Interviewer: The target is a type II toxin-antitoxin system Phd/YefM family antitoxin from Acidobacterium sp. S8: MRIGVAEARNQFSKLLKRAARGEPIIITKHGRAIIRLRGFPKRTDESLDPIAKLIADILEGDARHGK

The starting nanobody, numbered sequentially, is: QVQLQESGGGLVAAGGSLRLSCAASGNSFIVIEMGWYRQAPGKERELVASIESGGSINYADSVKGRFTISRDNAKNTVYLAMASLKPEDTAVYYCAAYVLLIRFGEPIEITGSRYWGQGTQVTVSS

Co-folded model of the target and the binder:
């Protein structure tokens, strides 16, 4: 799944749930990959909570720079 | 990469107790799941207990009520408290961890990977 930075911020909970199901995810800015997520085990719980903060901080940093 | 260091195995009489420990160390990783598997001679490796980062715990039926898994999140360390040990618990016990490896760069790459310890022998004499 490829998703833009703005849409990733808006759909952050859905994106994490898809990753937890083992779906590979690519977050893009202006068509360029800035984050790649792959090789995740299929999970039905919130086992990705520790990575959620890292991704959120990266996405928030991008928004703060107005870019 | 991630390294798993196990400790706490040994020889113990039936009815006795042991406590296994396993610490994950390395750079730029986040633990998703840690746990213990065991393999007796001539048998396949089987899950004993696992704990996910969200707190979910799973036990094999054969150890429920006798074994307790716990974790110290700050140390990336998992423990297996084994009580009421039986001769059939004799096996090599392997620590296992599923982690997210983080490679900083353009793009940032986050990759799930499983790691295994070298194993520690637990022998229960009758």
């Amino acid at each position: 799944m490829r998703i833009g930075v703005a849409e990733a911020r808006n759909q952050f909970s859905k994106l994490l749930k898809r990753a937890a199901r083992g779906e590979p995810i690519i977050i893009t800015k202006h068509g360029r990959a800035i984050i790649r997520l792959r090789g995740f085990p299929k999970r039905t719980d919130e086992s990705l909570d520790p990575i959620a903060k890292l991704i959120a901080d990266i996405l928030e940093g991008d928004a703060r720079h107005g870019k | 990469q991630v390294q798993l260091q196990e400790s706490g195995g040994g020889l113990v009489a039936a009815g006795g107790s042991l406590r296994l420990s396993c610490a994950a160390s390395g750079n730029s990783f986040i633990v998703i799941e840690m746990g213990w598997y065991r393999q007796a001679p001539g048998k396949e490796r089987e899950l004993v207990a696992s704990i996910e980062s969200g707190g979910s715990i799973n036990y094999a039926d054969s150890v429920k009520g006798r074994f307790t898994i716990s974790r110290d999140n700050a140390k990336n360390t998992v423990y297996l408290a084994m009580a009421s040990l039986k001769p059939e618990d004799t096996a090599v016990y392997y620590c296992a961890a599923y982690v997210l490896l983080i490679r900083f760069g353009e793009p940032i790459e986050i990759t799930g990977s499983r790691y295994w310890g070298q194993g520690t022998q637990v022998t229960v004499s009758s």

Designer: All structures and binding outcomes here are computed, not measured.

Interviewer: Round one changes the nanobody's isoleucine 32 to asparagine, in CDR1, and isoleucine 110 to phenylalanine, in CDR3. Ile32 grazes target Ser47; Ile110 rests on target Ile35, Leu37 and Phe40.

Designer: The pair is computed to be favorable and is kept. Asn32 meets target Pro41 and hydrogen-bonds to Arg43. Phe110 trades Phe40 for the helix residues Ile55 and Ile58, retaining backbone hydrogen bonds to the target strand at Arg36 and Arg38. Either edit could be responsible.

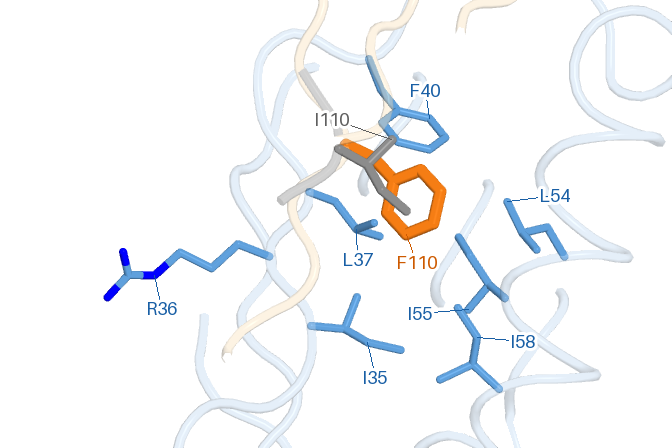
Isoleucine 110 to phenylalanine near target Ile35, Leu37 and Ile55, with the old side chain gray, the new orange and target residues blue. Dashes in these pictures mark polar contacts in a single prediction; some don't hold up in repeat predictions, and the text doesn't count them.

Interviewer: Next come valine 31 to isoleucine and leucine 100 to tryptophan, in CDR3. Val31 has no stable partner; Leu100 touches target Phe40 and Ile51.

Designer: This design is superior by the score, so both edits stay. Ile31 only brushes target Pro50. Trp100 adds target Leu37, Gly39, Pro41, Ser47 and Leu48, hydrogen-bonding to Ser47's backbone. Its broad ring plausibly covers more nonpolar surface.

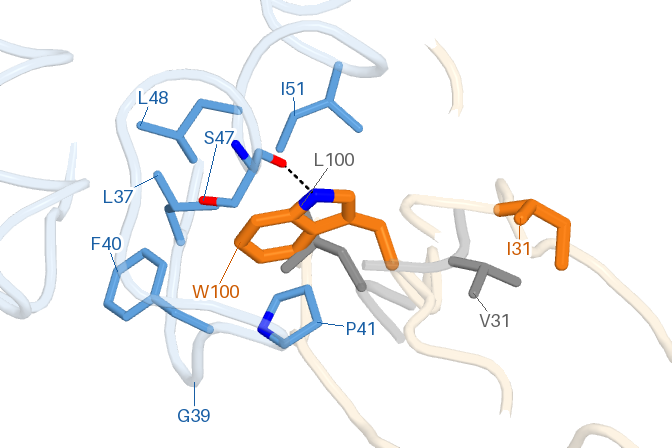
Leucine 100 to tryptophan and valine 31 to isoleucine, with target Phe40, Ser47 and Ile51.

Interviewer: What about tyrosine 98 to tryptophan and phenylalanine 110 to tyrosine? Tyr98, in CDR3, lies against target Pro41 and Lys42; Phe110 now touches Ile35, Leu37, Ile51, Leu54 and Ile55.

Designer: Together they are computed to be unfavorable. Trp98 exchanges target Pro41 for Phe40, and Tyr110 loses Leu54. A hydroxyl may suit that greasy patch poorly.

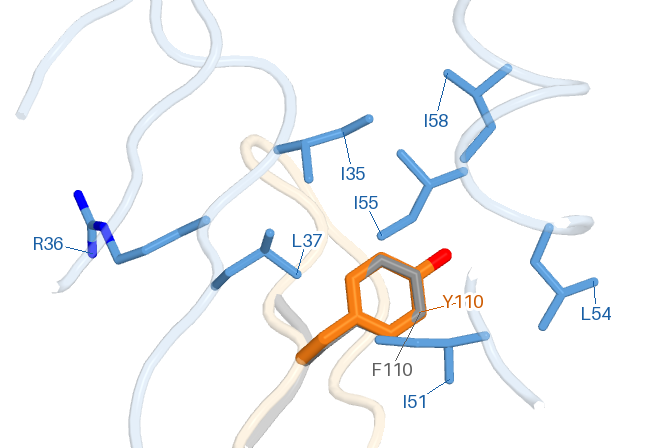
Phenylalanine 110 to tyrosine, among target Ile35, Leu37 and Leu54.

Interviewer: Round four tries serine 53 to isoleucine, in CDR2, and glycine 112 to glutamine, in CDR3. Ser53 skims target Pro50; Gly112 makes a backbone hydrogen bond with Arg38.

Designer: The result is far inferior by the score, with no reliable placement on the target. A side chain at 112 might crowd the paired backbones, though Ile53 could also be responsible.

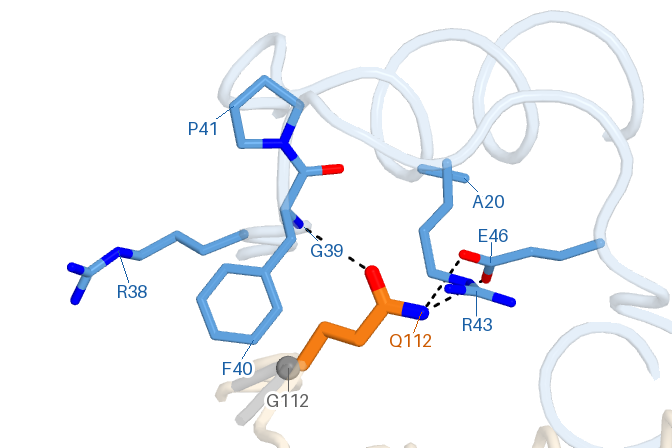
Glycine 112 to glutamine, beside target Arg38, Gly39 and Phe40.

Interviewer: And tryptophan 100 to isoleucine with phenylalanine 110 to isoleucine? The rings cover target Phe40, Pro41 and their neighbors, and the strand and helix, respectively.

Designer: That is computed to be unfavorable. Ile100 retains only target Ile51, while Ile110 touches Phe40 and Ile55. Reduced coverage at 100 is a likely cost.

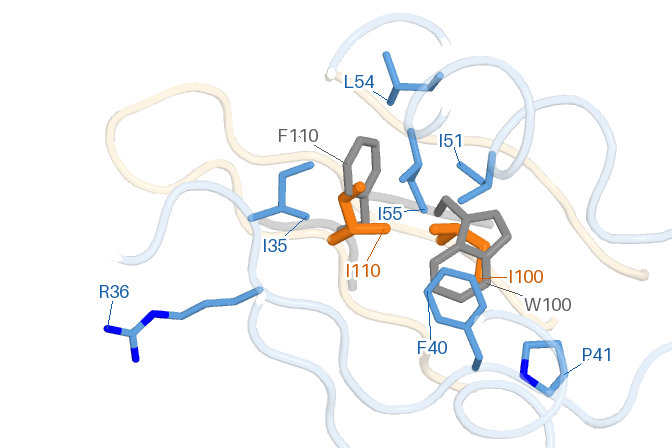
Phenylalanine 110 to isoleucine and tryptophan 100 to isoleucine, with target Phe40, Ile51 and Ile55.

Interviewer: Round six makes isoleucine 30 to methionine and proline 107 to phenylalanine. Ile30, in CDR1, touches target Pro50; Pro107, in CDR3, lies along Ala33 through Arg36.

Designer: By the score, it is inferior. Met30 keeps target Pro50, but Phe107 loses Ile35, perhaps because its ring fits the strand poorly. Binder Asn32 also loses its contact with target Ser47.

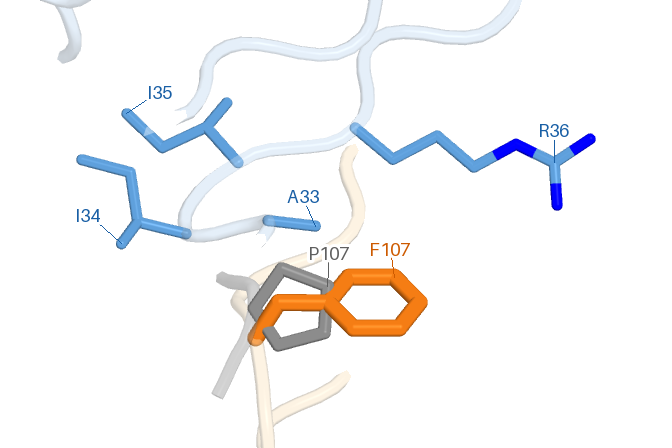
Proline 107 to phenylalanine, along target Ala33 through Arg36.

Interviewer: Then asparagine 32 to leucine and phenylalanine 110 to threonine? Asn32 touches target Pro41 and bonds to Ser47's backbone; Phe110 sits between strand and helix.

Designer: This is computed to be strongly unfavorable, and no dependable pose emerges. Leucine cannot make that side-chain hydrogen bond, and threonine is probably too small and polar for the patch.

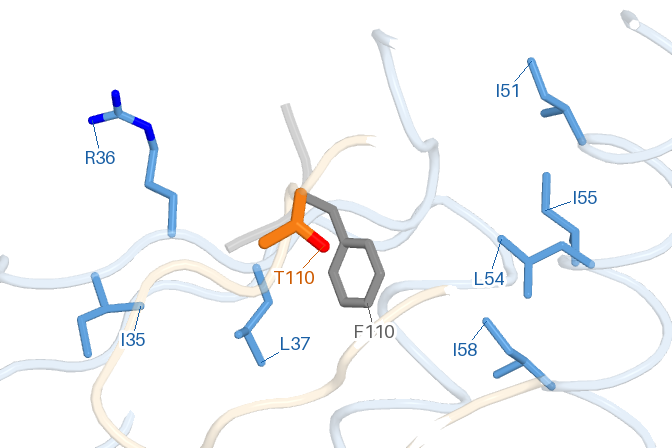
Phenylalanine 110 to threonine, near target Ile35, Leu37 and Ile55.

Interviewer: Round eight pairs glutamate 106 to aspartate, in CDR3, with phenylalanine 110 to leucine. Glu106 forms a salt bridge with target Arg32; Phe110's partners include Leu54.

Designer: The variant is inferior by the score. Asp106 preserves the bridge, but Leu110 misses target Leu54, and binder Asn32 and Trp100 lose their bonds to Ser47. Those distant losses may matter too.

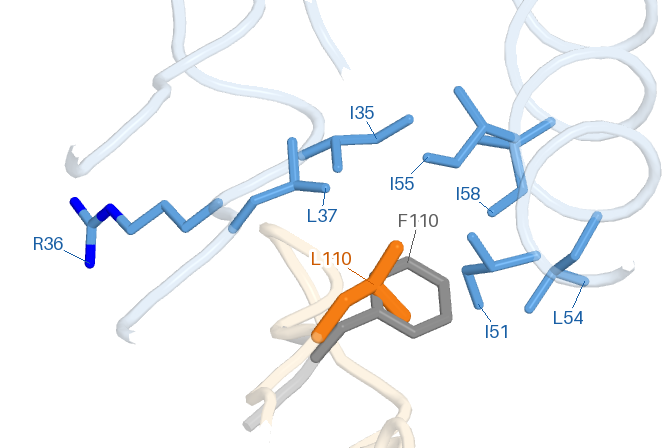
Phenylalanine 110 to leucine, with target Leu37, Ile51 and Leu54.

Interviewer: Now valine 99 to threonine, isoleucine 102 to phenylalanine and serine 113 to alanine, all in CDR3. Val99 and Ser113 graze target Pro41, and Ile102 grazes Leu54.

Designer: The trio is computed to be highly unfavorable. The binder shifts, Thr99 and Phe102 find no lasting partners, and Ala113 brushes target Phe40. Binder Trp100 loses target Pro41, suggesting that lightly touching residues help position the loop.

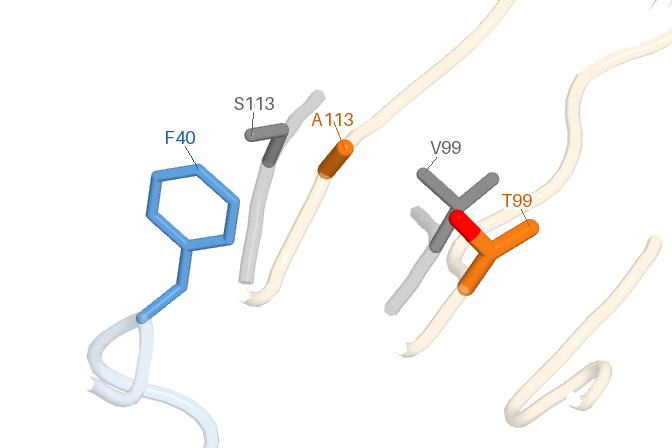
Serine 113 to alanine and valine 99 to threonine, with target Phe40.

Interviewer: What of tyrosine 98 to glutamine and serine 113 to asparagine? Tyr98 contacts target Pro41 and Lys42; Ser113 skims Pro41.

Designer: They are computed to be unfavorable. Gln98 keeps target Pro41 and bonds to Lys42's backbone, while Asn113 has no consistent contact. Binder Glu33 loses its salt bridge to Lys42, possibly offsetting the new bond.

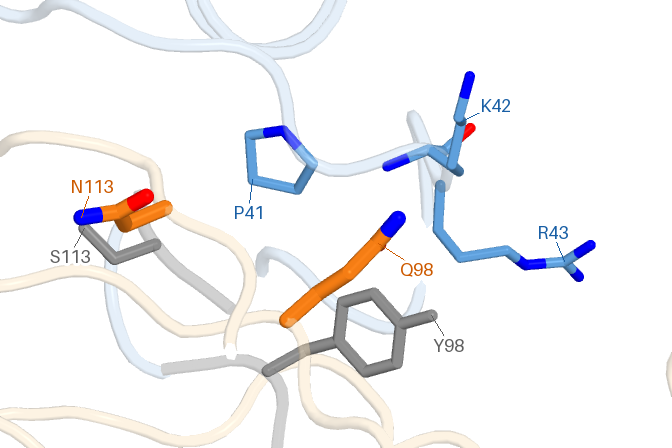
Tyrosine 98 to glutamine and serine 113 to asparagine, near target Pro41, Lys42 and Arg43.

Interviewer: Round eleven combines asparagine 32 to isoleucine, tyrosine 98 to proline and proline 107 to glutamine. Asn32 and Tyr98 both touch target Pro41; Pro107 lines the strand.

Designer: It is much inferior by the score and has no trustworthy pose. Proline may distort the base of CDR3, but the three effects cannot be separated.

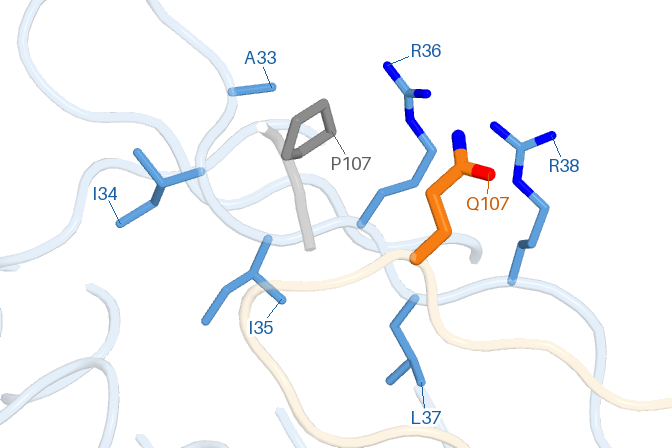
Proline 107 to glutamine, laid onto the earlier pose beside target Ala33 through Arg38.

Interviewer: How about glutamate 33 to tryptophan, in CDR1, and glutamate 109 to tyrosine, in CDR3? They form salt bridges with target Lys42 and Arg38, respectively.

Designer: The edits are computed to be very unfavorable, leaving the binder's position uncertain. Replacing two acids with bulky rings probably sacrifices attraction to this basic stretch.

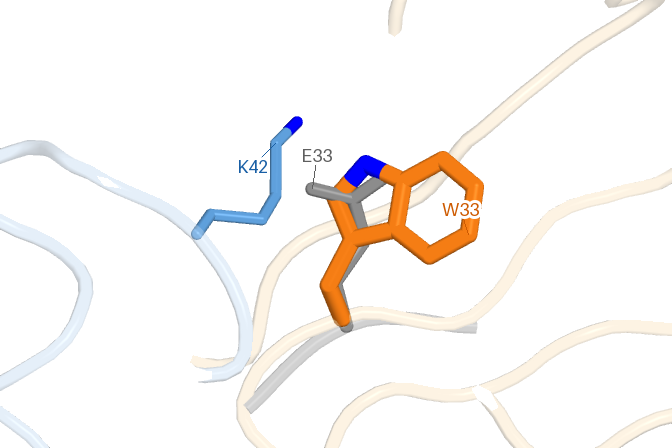
Glutamate 33 to tryptophan, laid onto the earlier pose near target Lys42.

Interviewer: Round thirteen brings tryptophan 100 to tyrosine, proline 107 to leucine and phenylalanine 110 to isoleucine. Trp100 bonds to target Ser47, Pro107 lines Ala33 through Arg36, and Phe110 spans strand and helix.

Designer: The combination is superior by the score and becomes the best design so far. In a shifted pose, Tyr100 touches target Phe40, Pro41 and Ile51 and hydrogen-bonds to Asp49. Leu107 keeps proline's partners, and Ile110 meets Leu37, Phe40, Ile51 and Ile55. Ile110 also appeared in round five's inferior design, so its value may depend on its neighbors.

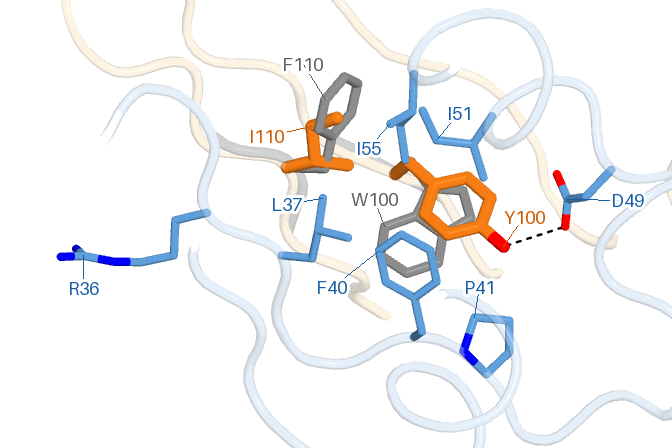
Phenylalanine 110 to isoleucine and tryptophan 100 to tyrosine, with target Phe40, Asp49 and Ile51.

Interviewer: From there, tyrosine 100 to tryptophan, leucine 107 to arginine and threonine 111 to isoleucine? Tyr100 bonds to target Asp49, Leu107 lines the strand, and Thr111 grazes Arg38.

Designer: These are computed to be sharply unfavorable. Trp100 lacks the Asp49 bond, Ile111 leans on target Arg38, and Arg107 loses Ile35 while sitting near Arg36. Since tryptophan served earlier, repulsion between the arginines is a reasonable suspect.

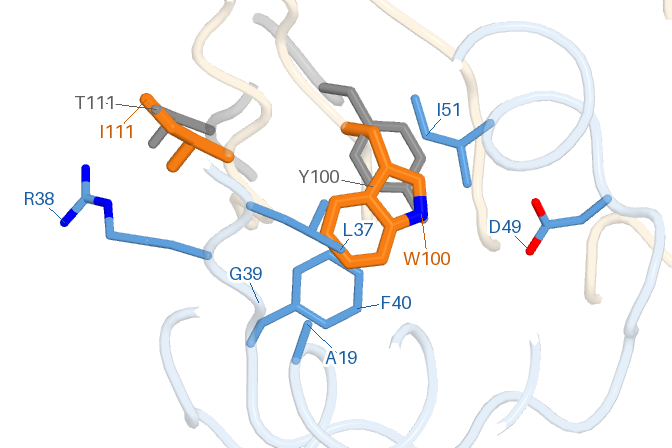
Tyrosine 100 to tryptophan and threonine 111 to isoleucine, with target Arg38, Phe40 and Asp49.

Interviewer: Next are tyrosine 100 to phenylalanine and leucine 107 to valine, replacing the residues that reach target Asp49 and Ala33 through Arg36.

Designer: The design is about level by the score, so it is not adopted. Phe100 keeps target Phe40, Pro41 and Ile51, swapping Asp49 for Leu48. Val107 retains leucine's contacts. The ring at 100 seems to matter more than its hydroxyl.

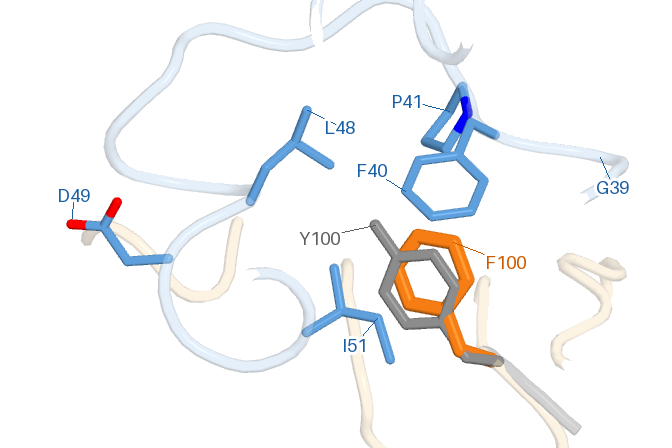
Tyrosine 100 to phenylalanine, among target Phe40, Leu48 and Asp49.

Interviewer: And tyrosine 98 to leucine with isoleucine 102 to asparagine? Tyr98 now bonds to target Gly39's backbone and touches Pro41; Ile102 rests on Ile51 and Leu54.

Designer: That pair is far inferior by the score, with no convincing pose. Leucine cannot supply tyrosine's hydroxyl, and asparagine probably suits the nonpolar helix face badly.

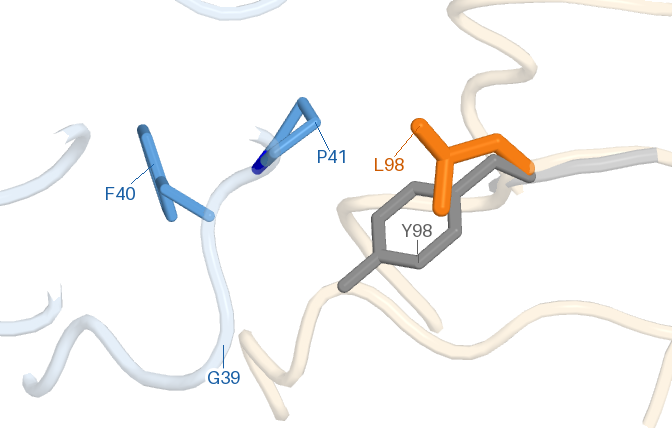
Tyrosine 98 to leucine, laid onto the earlier pose beside target Gly39, Phe40 and Pro41.

Interviewer: Round seventeen tries asparagine 32 to proline with tyrosine 98 to leucine. Both old residues touch target Pro41, with Asn32 bonding to Asp49 and Tyr98 to Gly39.

Designer: This is computed to be heavily unfavorable. The pose moves: Pro32 only skims target Arg43, and Leu98 touches Pro41 and Arg43. Both hydrogen bonds vanish, as does binder Tyr100's to Asp49, suggesting that they help orient the loops.

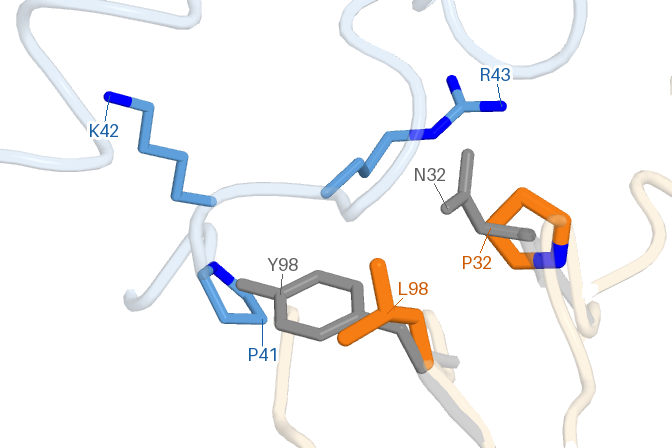
Tyrosine 98 to leucine and asparagine 32 to proline, with the old binder laid onto the new pose near target Pro41, Lys42 and Arg43.

Interviewer: Which design is best overall?

Designer: Round thirteen's, which is far superior to the start by the score and has a confidently predicted interface. It carries Ile31, Asn32, Tyr100 and Leu107, with the original Ile110 restored: QVQLQESGGGLVAAGGSLRLSCAASGNSFIINEMGWYRQAPGKERELVASIESGGSINYADSVKGRFTISRDNAKNTVYLAMASLKPEDTAVYYCAAYVYLIRFGELIEITGSRYWGQGTQVTVSS

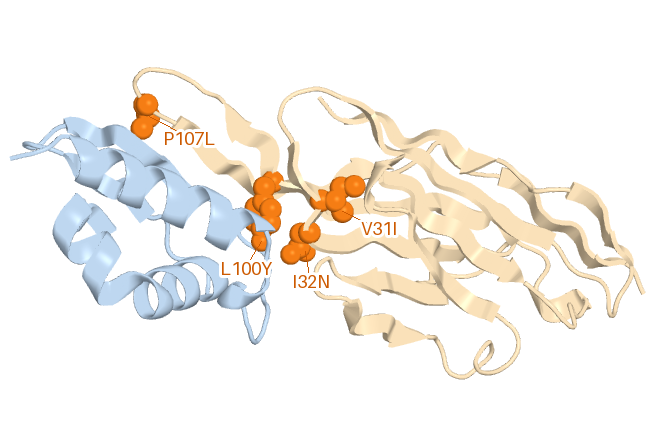
The final complex, with the target pale blue, the binder pale orange and side chains that differ from the start as orange spheres.

Interviewer: What does this target want from a binder?

Designer: The predictions favor a CDR3 that pairs its backbone with target Ile34, Arg36 and Arg38 through binder Ile108, Ile110 and Gly112. Around that, they favor an aromatic ring at 100 against target Phe40, Pro41 and Ile51, isoleucine or phenylalanine at 110, isoleucine at 102 on the helix, and a modest aliphatic residue at 107. Binder Asn32 and Tyr98 supply hydrogen bonds, while glutamates such as 52 and 109 complement the target's arginines.

With the caution that edits always came in groups, the predictions argue against polar residues at 102 or 110, positive charge at 107, a large side chain at 112, and replacing Asn32, Tyr98 or the acids at 33 and 109.